Scientist: What is the target?

Colleague: A PemK/MazF family toxin from a type II toxin-antitoxin system of Tractidigestivibacter.

Scientist: And the site?

Colleague: It spans the toxin's first strand, neighbouring strands and loops, and its last helix. All structures here are predicted, and effects on binding are computed from them rather than measured.

Scientist: The target sequence is MRPIVIIDERVSAVVAAKVTSAVPQERYLYCELADWQVEGLLRPSRAQVVPLFQVSRADVLRDTPLGTLTERDRVALQAALNAADGQGL

Our starting minibinder is DSSSKDYELLFEVFSRVKADPENASESDAKELANLMLNVKAELMKRRGFSREEFEAKKRKLRKALEEAVKNGDAKALIDIFDEVFSMKVVEIKN

Computed backbone of the complex, before any changes:
């Protein structure tokens, strides 16, 4: 399972935060997903805030989403993204 | 920091409208529409959209929001919010 959070959609690509349950790497920034279970994930997971990446729209399985972030996780993730932008990351 | 505050305010106004859309005030509907437009425009600037993509998406969003407010259609505002700010969790190929 290779989950992402869709952050934004461009004409040919999706801006994505990688979702992972793996050990956090020091060079990356993450936001913990408090409600991972109702969001369709199998394990306690985090969204990678830095770096974000782009995925071709053709590679995104949007017709069968795992879920949608809860309100508190959307607020937390956006706050982390904004903080990273303010630091120039 | 101000965009984090705006996003939190957007969420608060959205929650009020979503809780009782048939009785949502005109002022909340207008505030929700303005917050959605301003927050989305700021996010697009940060994501490096080309000027053409930015202007096209902003114009399309503004038109949809203006029509919903004009019609007093709080359910349309909720639908626009869900489309634009959903943050869906999806799988990718390979």
């Amino acid at each position: 399972m290779r989950p992402i959070v869709i952050i934004d959609e461009r004409v040919s690509a999706v801006v994505a935060a990688k979702v992972t349950s793996a050990v956090p790497q020091e060079r990356y920034l993450y936001c913990e997903l408090a409600d991972w279970q109702v969001e369709g994930l199998l394990r306690p997971s985090r969204a990678q805030v830095v770096p974000l990446f782009q995925v071709s729209r053709a590679d995104v399985l949007r017709d069968t989403p795992l879920g949608t972030l809860t309100e508190r996780d959307r607020v937390a993730l956006q706050a982390a993204l904004n903080a990273a932008d303010g630091q120039g990351l | 920091d101000s965009s984090s505050k705006d996003y939190e305010l957007l969420f608060e106004v959205f929650s009020r409208v979503k809780a009782d859309p048939e009785n949502a005030s005109e002022s909340d509907a207008k505030e929700l529409a303005n917050l959605m437009l301003n927050v989305k425009a700021e996010l697009m600037k940060r994501r490096g959209f080309s000027r053409e993509e930015f202007e096209a998406k902003k114009r399309k969003l503004r038109k949809a929001l203006e029509e919903a407010v004009k019609n007093g259609d709080a359910k349309a505002l909720i639908d626009i919010f869900d489309e634009v700010f959903s943050m869906k969790v999806v799988e990718i190929k390979n």

What does glutamine in place of the binder's Phe11 do?

Colleague: Predicted affinity increases. In helix 1, phenylalanine lies against the target's Glu71 and Val75. Glutamine keeps Val75 and hydrogen-bonds to the target's Arg74, which may suit this charged surroundings better. This candidate becomes the parent, the design that further replacements build on.

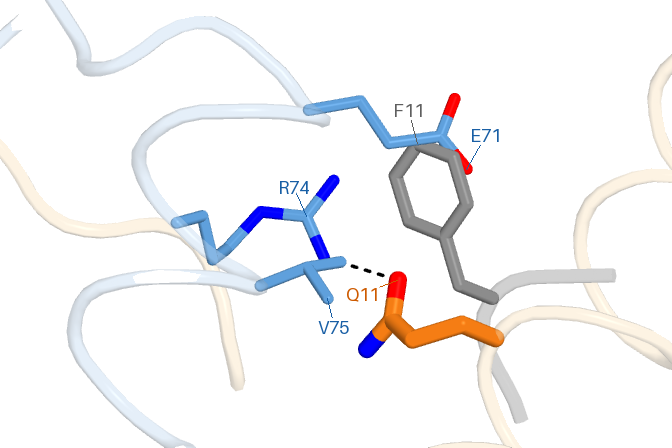
Glutamine replacing Phe11 near target Glu71, Arg74 and Val75, with the old side chain gray, the new orange and target residues blue. Throughout, dashed lines are the polar contacts of just the one model drawn; the text follows the consensus of the predictions, so the two can differ.

Scientist: Methionine in place of Lys40, in helix 2?

Colleague: Predicted affinity decreases. Uncharged methionine cannot reproduce lysine's salt bridge to the target's Asp8, and the binder's bonds to target Arg10 also disappear.

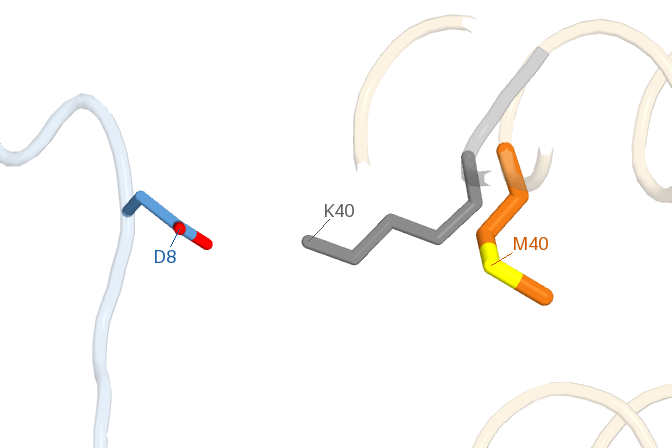
Methionine replacing Lys40 near target Asp8.

Scientist: Proline in place of Lys93, near the C terminus?

Colleague: Predicted affinity holds about level, so the parent stays. Proline still touches the target's Asp59 but gives up hydrogen bonds to its backbone and Ala58's. New contacts by neighbouring binder residues may compensate.

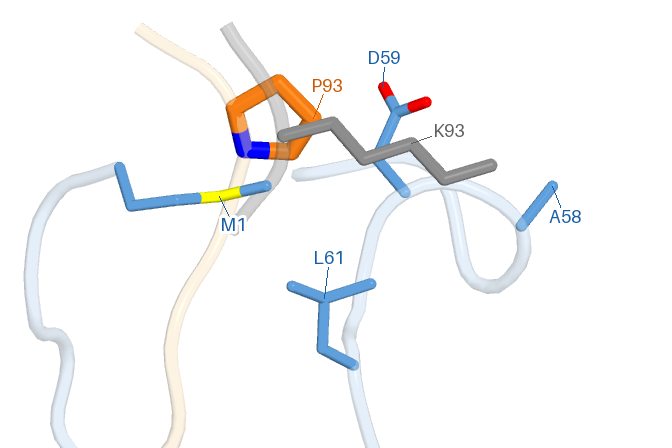
Proline replacing Lys93 near target Met1, Ala58, Asp59 and Leu61.

Scientist: Tyrosine in place of Phe49, in the loop after helix 2?

Colleague: Predicted affinity increases greatly. Both rings rest against the target's Asp8 and Arg10, but tyrosine adds a hydrogen bond to Asp8, the likely source of the gain. This is the new parent.

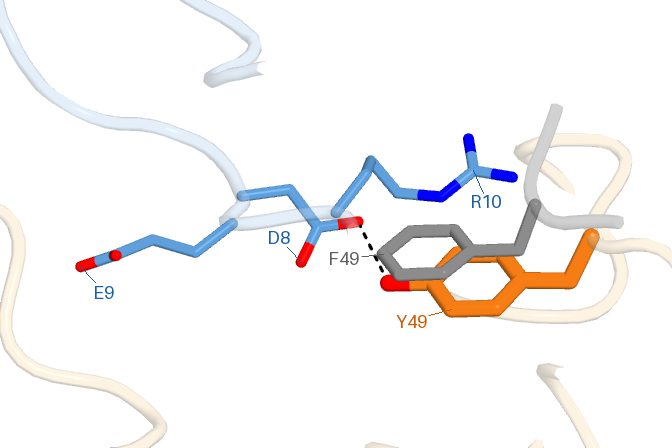
Tyrosine replacing Phe49 near target Asp8, Glu9 and Arg10.

Scientist: Asparagine in place of both Leu43 and Phe81, with glutamine in place of Glu91?

Colleague: Predicted affinity is essentially unchanged, and we keep the parent. Asn43 hydrogen-bonds to the target's Gln78 and Asn82, while Asn81 largely loses contact with its Arg74. Gln91 preserves the backbone bond to target Leu61. Gains and losses may cancel.

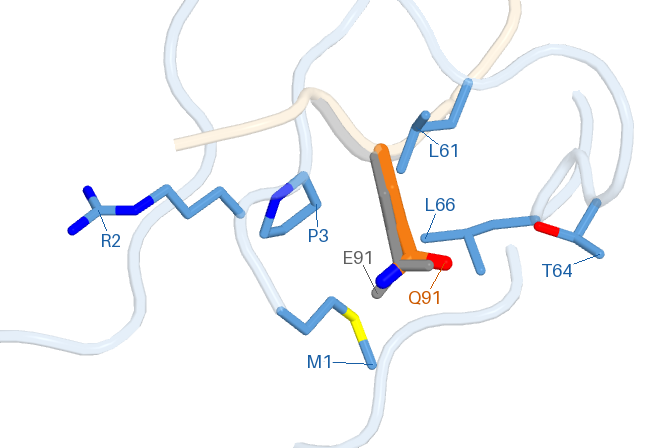
Glutamine replacing Glu91 near target Met1, Leu61 and Leu66.

Scientist: Phenylalanine in place of both Tyr7 and Tyr49, with lysine in place of Ser27?

Colleague: Here predicted affinity decreases sharply. Phe7 loses the target's Arg74 and Val75, and position 27 stays off the interface. Phe49 forfeits the hydrogen bond to target Asp8, the leading suspect given the previous comparison of these rings.

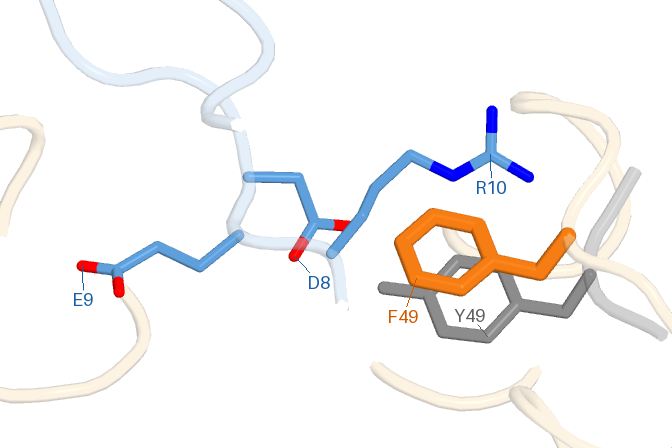
Phenylalanine replacing Tyr49 near target Asp8, Glu9 and Arg10.

Scientist: Isoleucine in place of the binder's Phe85, in helix 4?

Colleague: There is a large decrease in predicted affinity. Either residue only grazes the target's Arg74, so direct contacts don't explain it. The ring may support the binder's own fold.

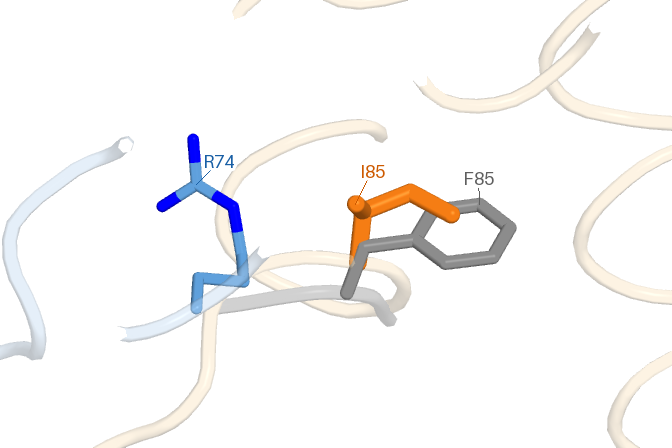
Isoleucine replacing Phe85 near target Arg74.

Scientist: Phenylalanine in place of Tyr7, tyrosine in place of Arg47 and proline in place of Lys93?

Colleague: Predicted affinity increases, and all three carry forward. In helix 2, Tyr47 trades arginine's salt bridge with target Asp8 for contacts with the target's Val15, Leu52 and Gln54, hydrogen-bonding to Leu52's backbone. Phe7 exchanges target Arg74 for Ala79, and Pro93 again sheds hydrogen bonds. Tyr47 is a plausible contributor, but this candidate doesn't isolate it.

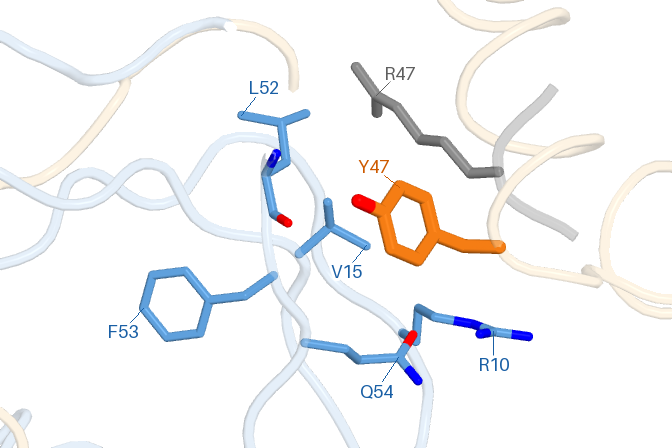
Tyrosine replacing Arg47 near target Arg10, Val15, Leu52 and Gln54, with the old binder laid onto the new pose.

Scientist: Leucine in place of Phe7, phenylalanine in place of Tyr49 and threonine in place of Val89?

Colleague: Predicted affinity decreases substantially. Leu7 misses the target's Val75, and Phe49 again lacks the bond to its Asp8. In the binder's strand, Thr89 adds hydrogen bonds but loses valine's packing against target Leu66 through Leu69. Any of these could contribute.

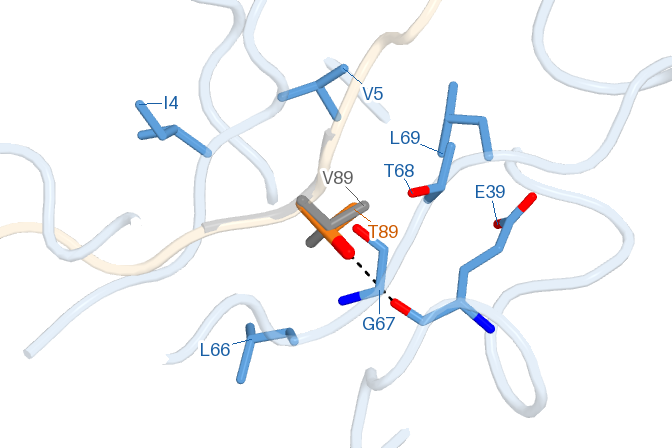
Threonine replacing Val89 near target Glu39, Leu66, Gly67 and Leu69.

Scientist: Methionine in place of both Phe7 and Tyr49, with histidine in place of Met87?

Colleague: The decrease in predicted affinity is steep. Met7 retains only the target's Gln78, and Met49 only its Arg10. Just before the strand, His87 gains a hydrogen bond to target Ile6 but loses Val5 and Gln78. That mostly hydrophobic patch may prefer methionine, though the effects can't be separated.

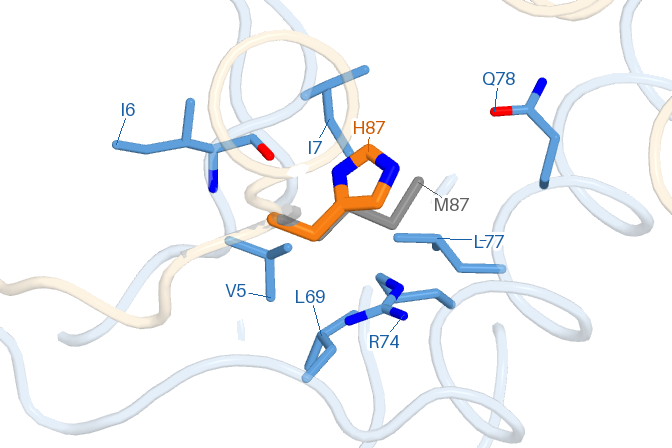
Histidine replacing Met87 near target Val5, Ile6, Leu69, Arg74 and Leu77.

Scientist: Tryptophan in place of Tyr47?

Colleague: Predicted affinity decreases by a wide margin. Tryptophan still reaches the target's Val15 and Leu52 and adds Ile7, but loses Gln54 and the hydrogen bond to Leu52's backbone. Tyrosine's size and hydroxyl apparently fit better.

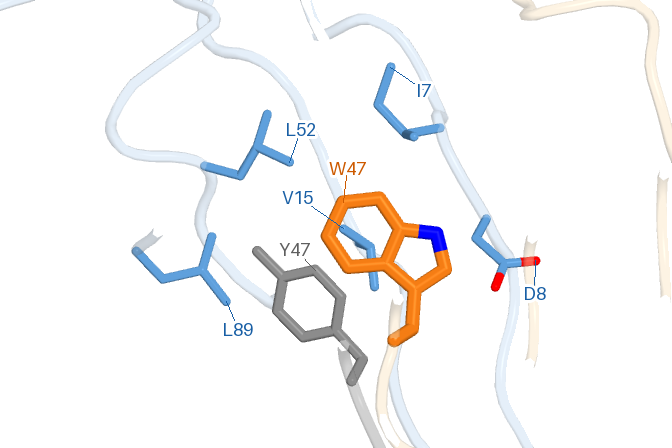
Tryptophan replacing Tyr47 near target Ile7, Val15 and Leu52, with the old binder laid onto the new pose.

Scientist: Tyrosine in place of Lys40, leucine in place of Lys57 and asparagine in place of Lys88?

Colleague: Predicted affinity decreases heavily, and the modelled binding arrangement is too uncertain to read. In the parent, Lys40 and helix 3's Lys57 form salt bridges with the target's Asp8, while Lys88 pairs with its Ile6 through the backbone. Removing the charges around Asp8 is a plausible cause.

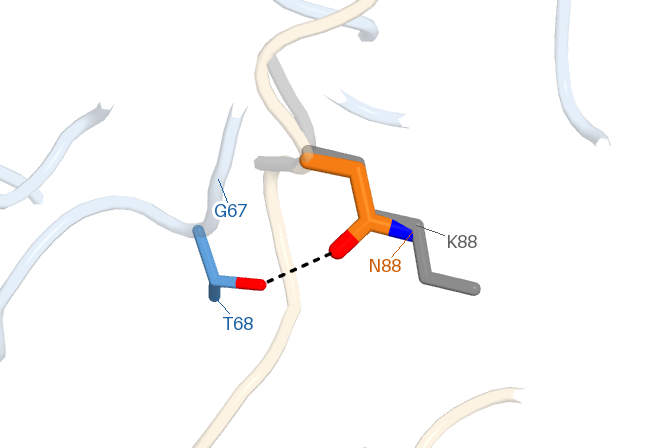
Asparagine replacing Lys88, shown with target Gly67 and Thr68.

Scientist: Methionine in place of Ile92, in the strand?

Colleague: Little changes in predicted affinity, so Ile92 stays. Methionine loses the target's Val60 but keeps its Ile4, Phe53 and Val55, along with the backbone bond to Arg2. Another hydrophobic shape seems acceptable here.

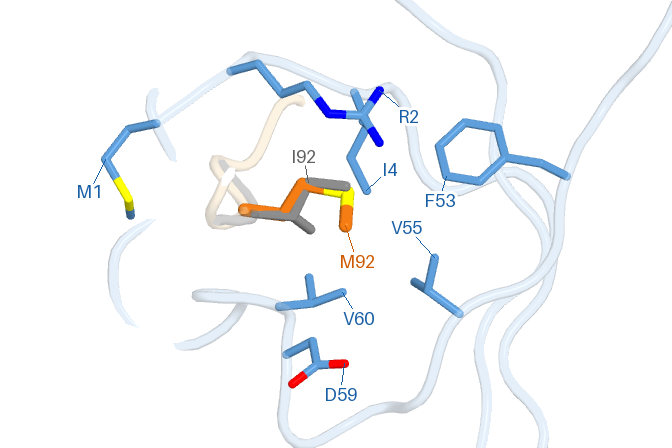
Methionine replacing Ile92 near target Arg2, Ile4, Phe53, Val55 and Val60.

Scientist: Glutamine in place of Phe7, asparagine in place of Lys40 and isoleucine in place of Glu91?

Colleague: Predicted affinity decreases markedly. Gln7 swaps packing along the target's last helix for a hydrogen bond to its Asn82, and Asn40 abandons target Asp8. Ile91 preserves glutamate's contacts, so the other two look likelier causes.

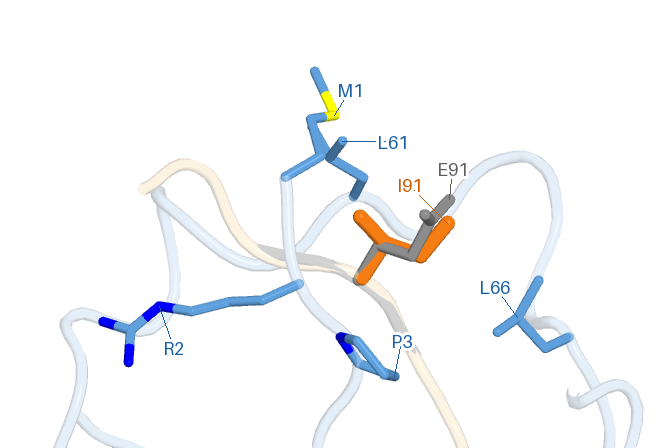
Isoleucine replacing Glu91 near target Met1, Leu61 and Leu66.

Scientist: Lysine in place of Tyr49?

Colleague: It brings a large decrease in predicted affinity. Despite its charge, lysine doesn't bond to the target's Asp8 as tyrosine does. It also loses target Val15 and only brushes Arg10, suggesting that the ring matters alongside the hydroxyl.

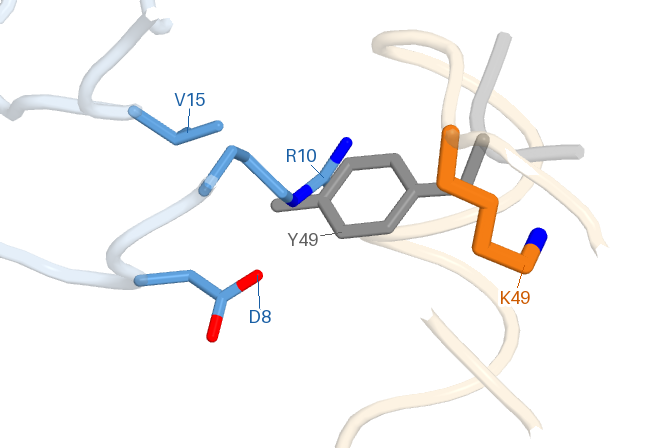
Lysine replacing Tyr49 near target Asp8, Arg10 and Val15.

Scientist: Glutamate in place of Tyr49, leucine in place of Val90 and glutamine in place of Ile92?

Colleague: Predicted affinity decreases strongly. Glu49 puts negative charge beside the target's Asp8. Leu90 and Gln92 keep their backbone bonds, but Leu90 loses target Ile4 and Val60, and Gln92 sheds most of isoleucine's packing. Repulsion and poorer fit may both contribute.

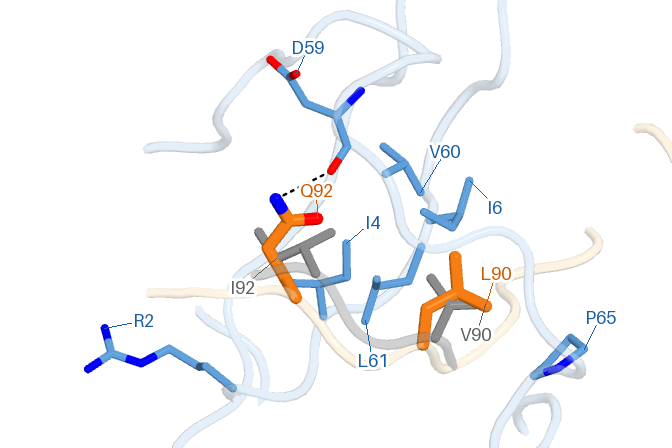
Leucine replacing Val90 and glutamine replacing Ile92 near target Arg2, Ile4, Ile6, Val60 and Pro65.

Scientist: Alanine in place of Val39, arginine in place of Lys40 and isoleucine in place of Leu43?

Colleague: Again predicted affinity decreases a great deal. In the parent, these helix 2 positions reach the target's Gln78, Asp8 and Val15, respectively. None of the replacements holds a lasting contact, even the positively charged arginine. The helix may sit differently, but no single replacement can be blamed.

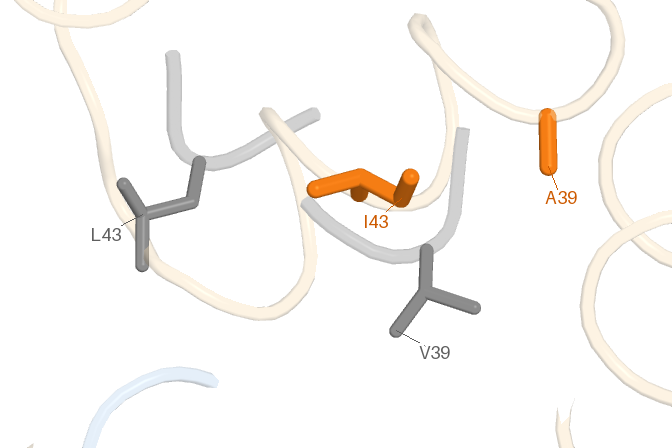
Alanine replacing Val39 and isoleucine replacing Leu43, with the old binder laid onto the new pose and no target residue close enough to draw.

Scientist: Which design comes out best?

Colleague: The one carrying Phe7, Gln11, Tyr47, Tyr49 and Pro93. Its predicted affinity is far above the start's, and its interface is confidently modelled.

Its sequence is DSSSKDFELLQEVFSRVKADPENASESDAKELANLMLNVKAELMKRYGYSREEFEAKKRKLRKALEEAVKNGDAKALIDIFDEVFSMKVVEIPN

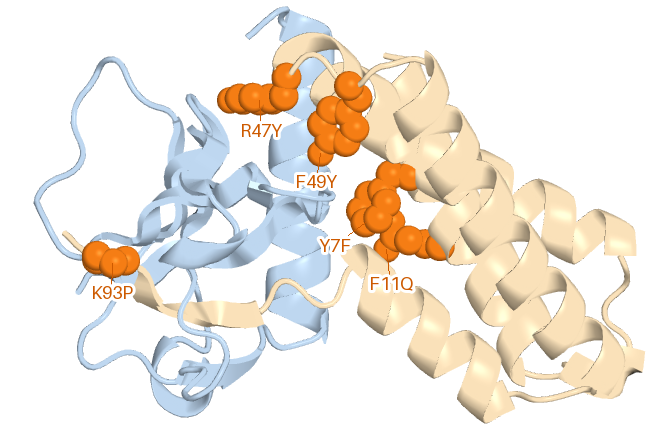
The final complex, target pale blue and binder pale orange, with side chains that differ from the start as orange spheres.

Scientist: What does this target want from a binder?

Colleague: The predictions favor a binder strand paired with the toxin's first strand, with hydrophobic Met87, Val89, Val90 and Ile92 filling the surfaces alongside. Around the target's Asp8, they favor tyrosine at binder position 49, offering both ring and hydroxyl, and lysines at 40 and 57. Tyrosine at 47 suits the target's Val15 and Leu52. Against the target's last helix, they favor an aromatic residue at binder position 7, though it never changes alone, and glutamine over phenylalanine at 11. Binder positions 91 and 93 seem more tolerant.

They argue against losing Tyr49 or Lys40, enlarging Tyr47 to tryptophan, or exchanging Phe85 for isoleucine. Less certainly, since those replacements come in groups, they disfavor negative charge beside the target's Asp8 and polar side chains at the strand's hydrophobic positions.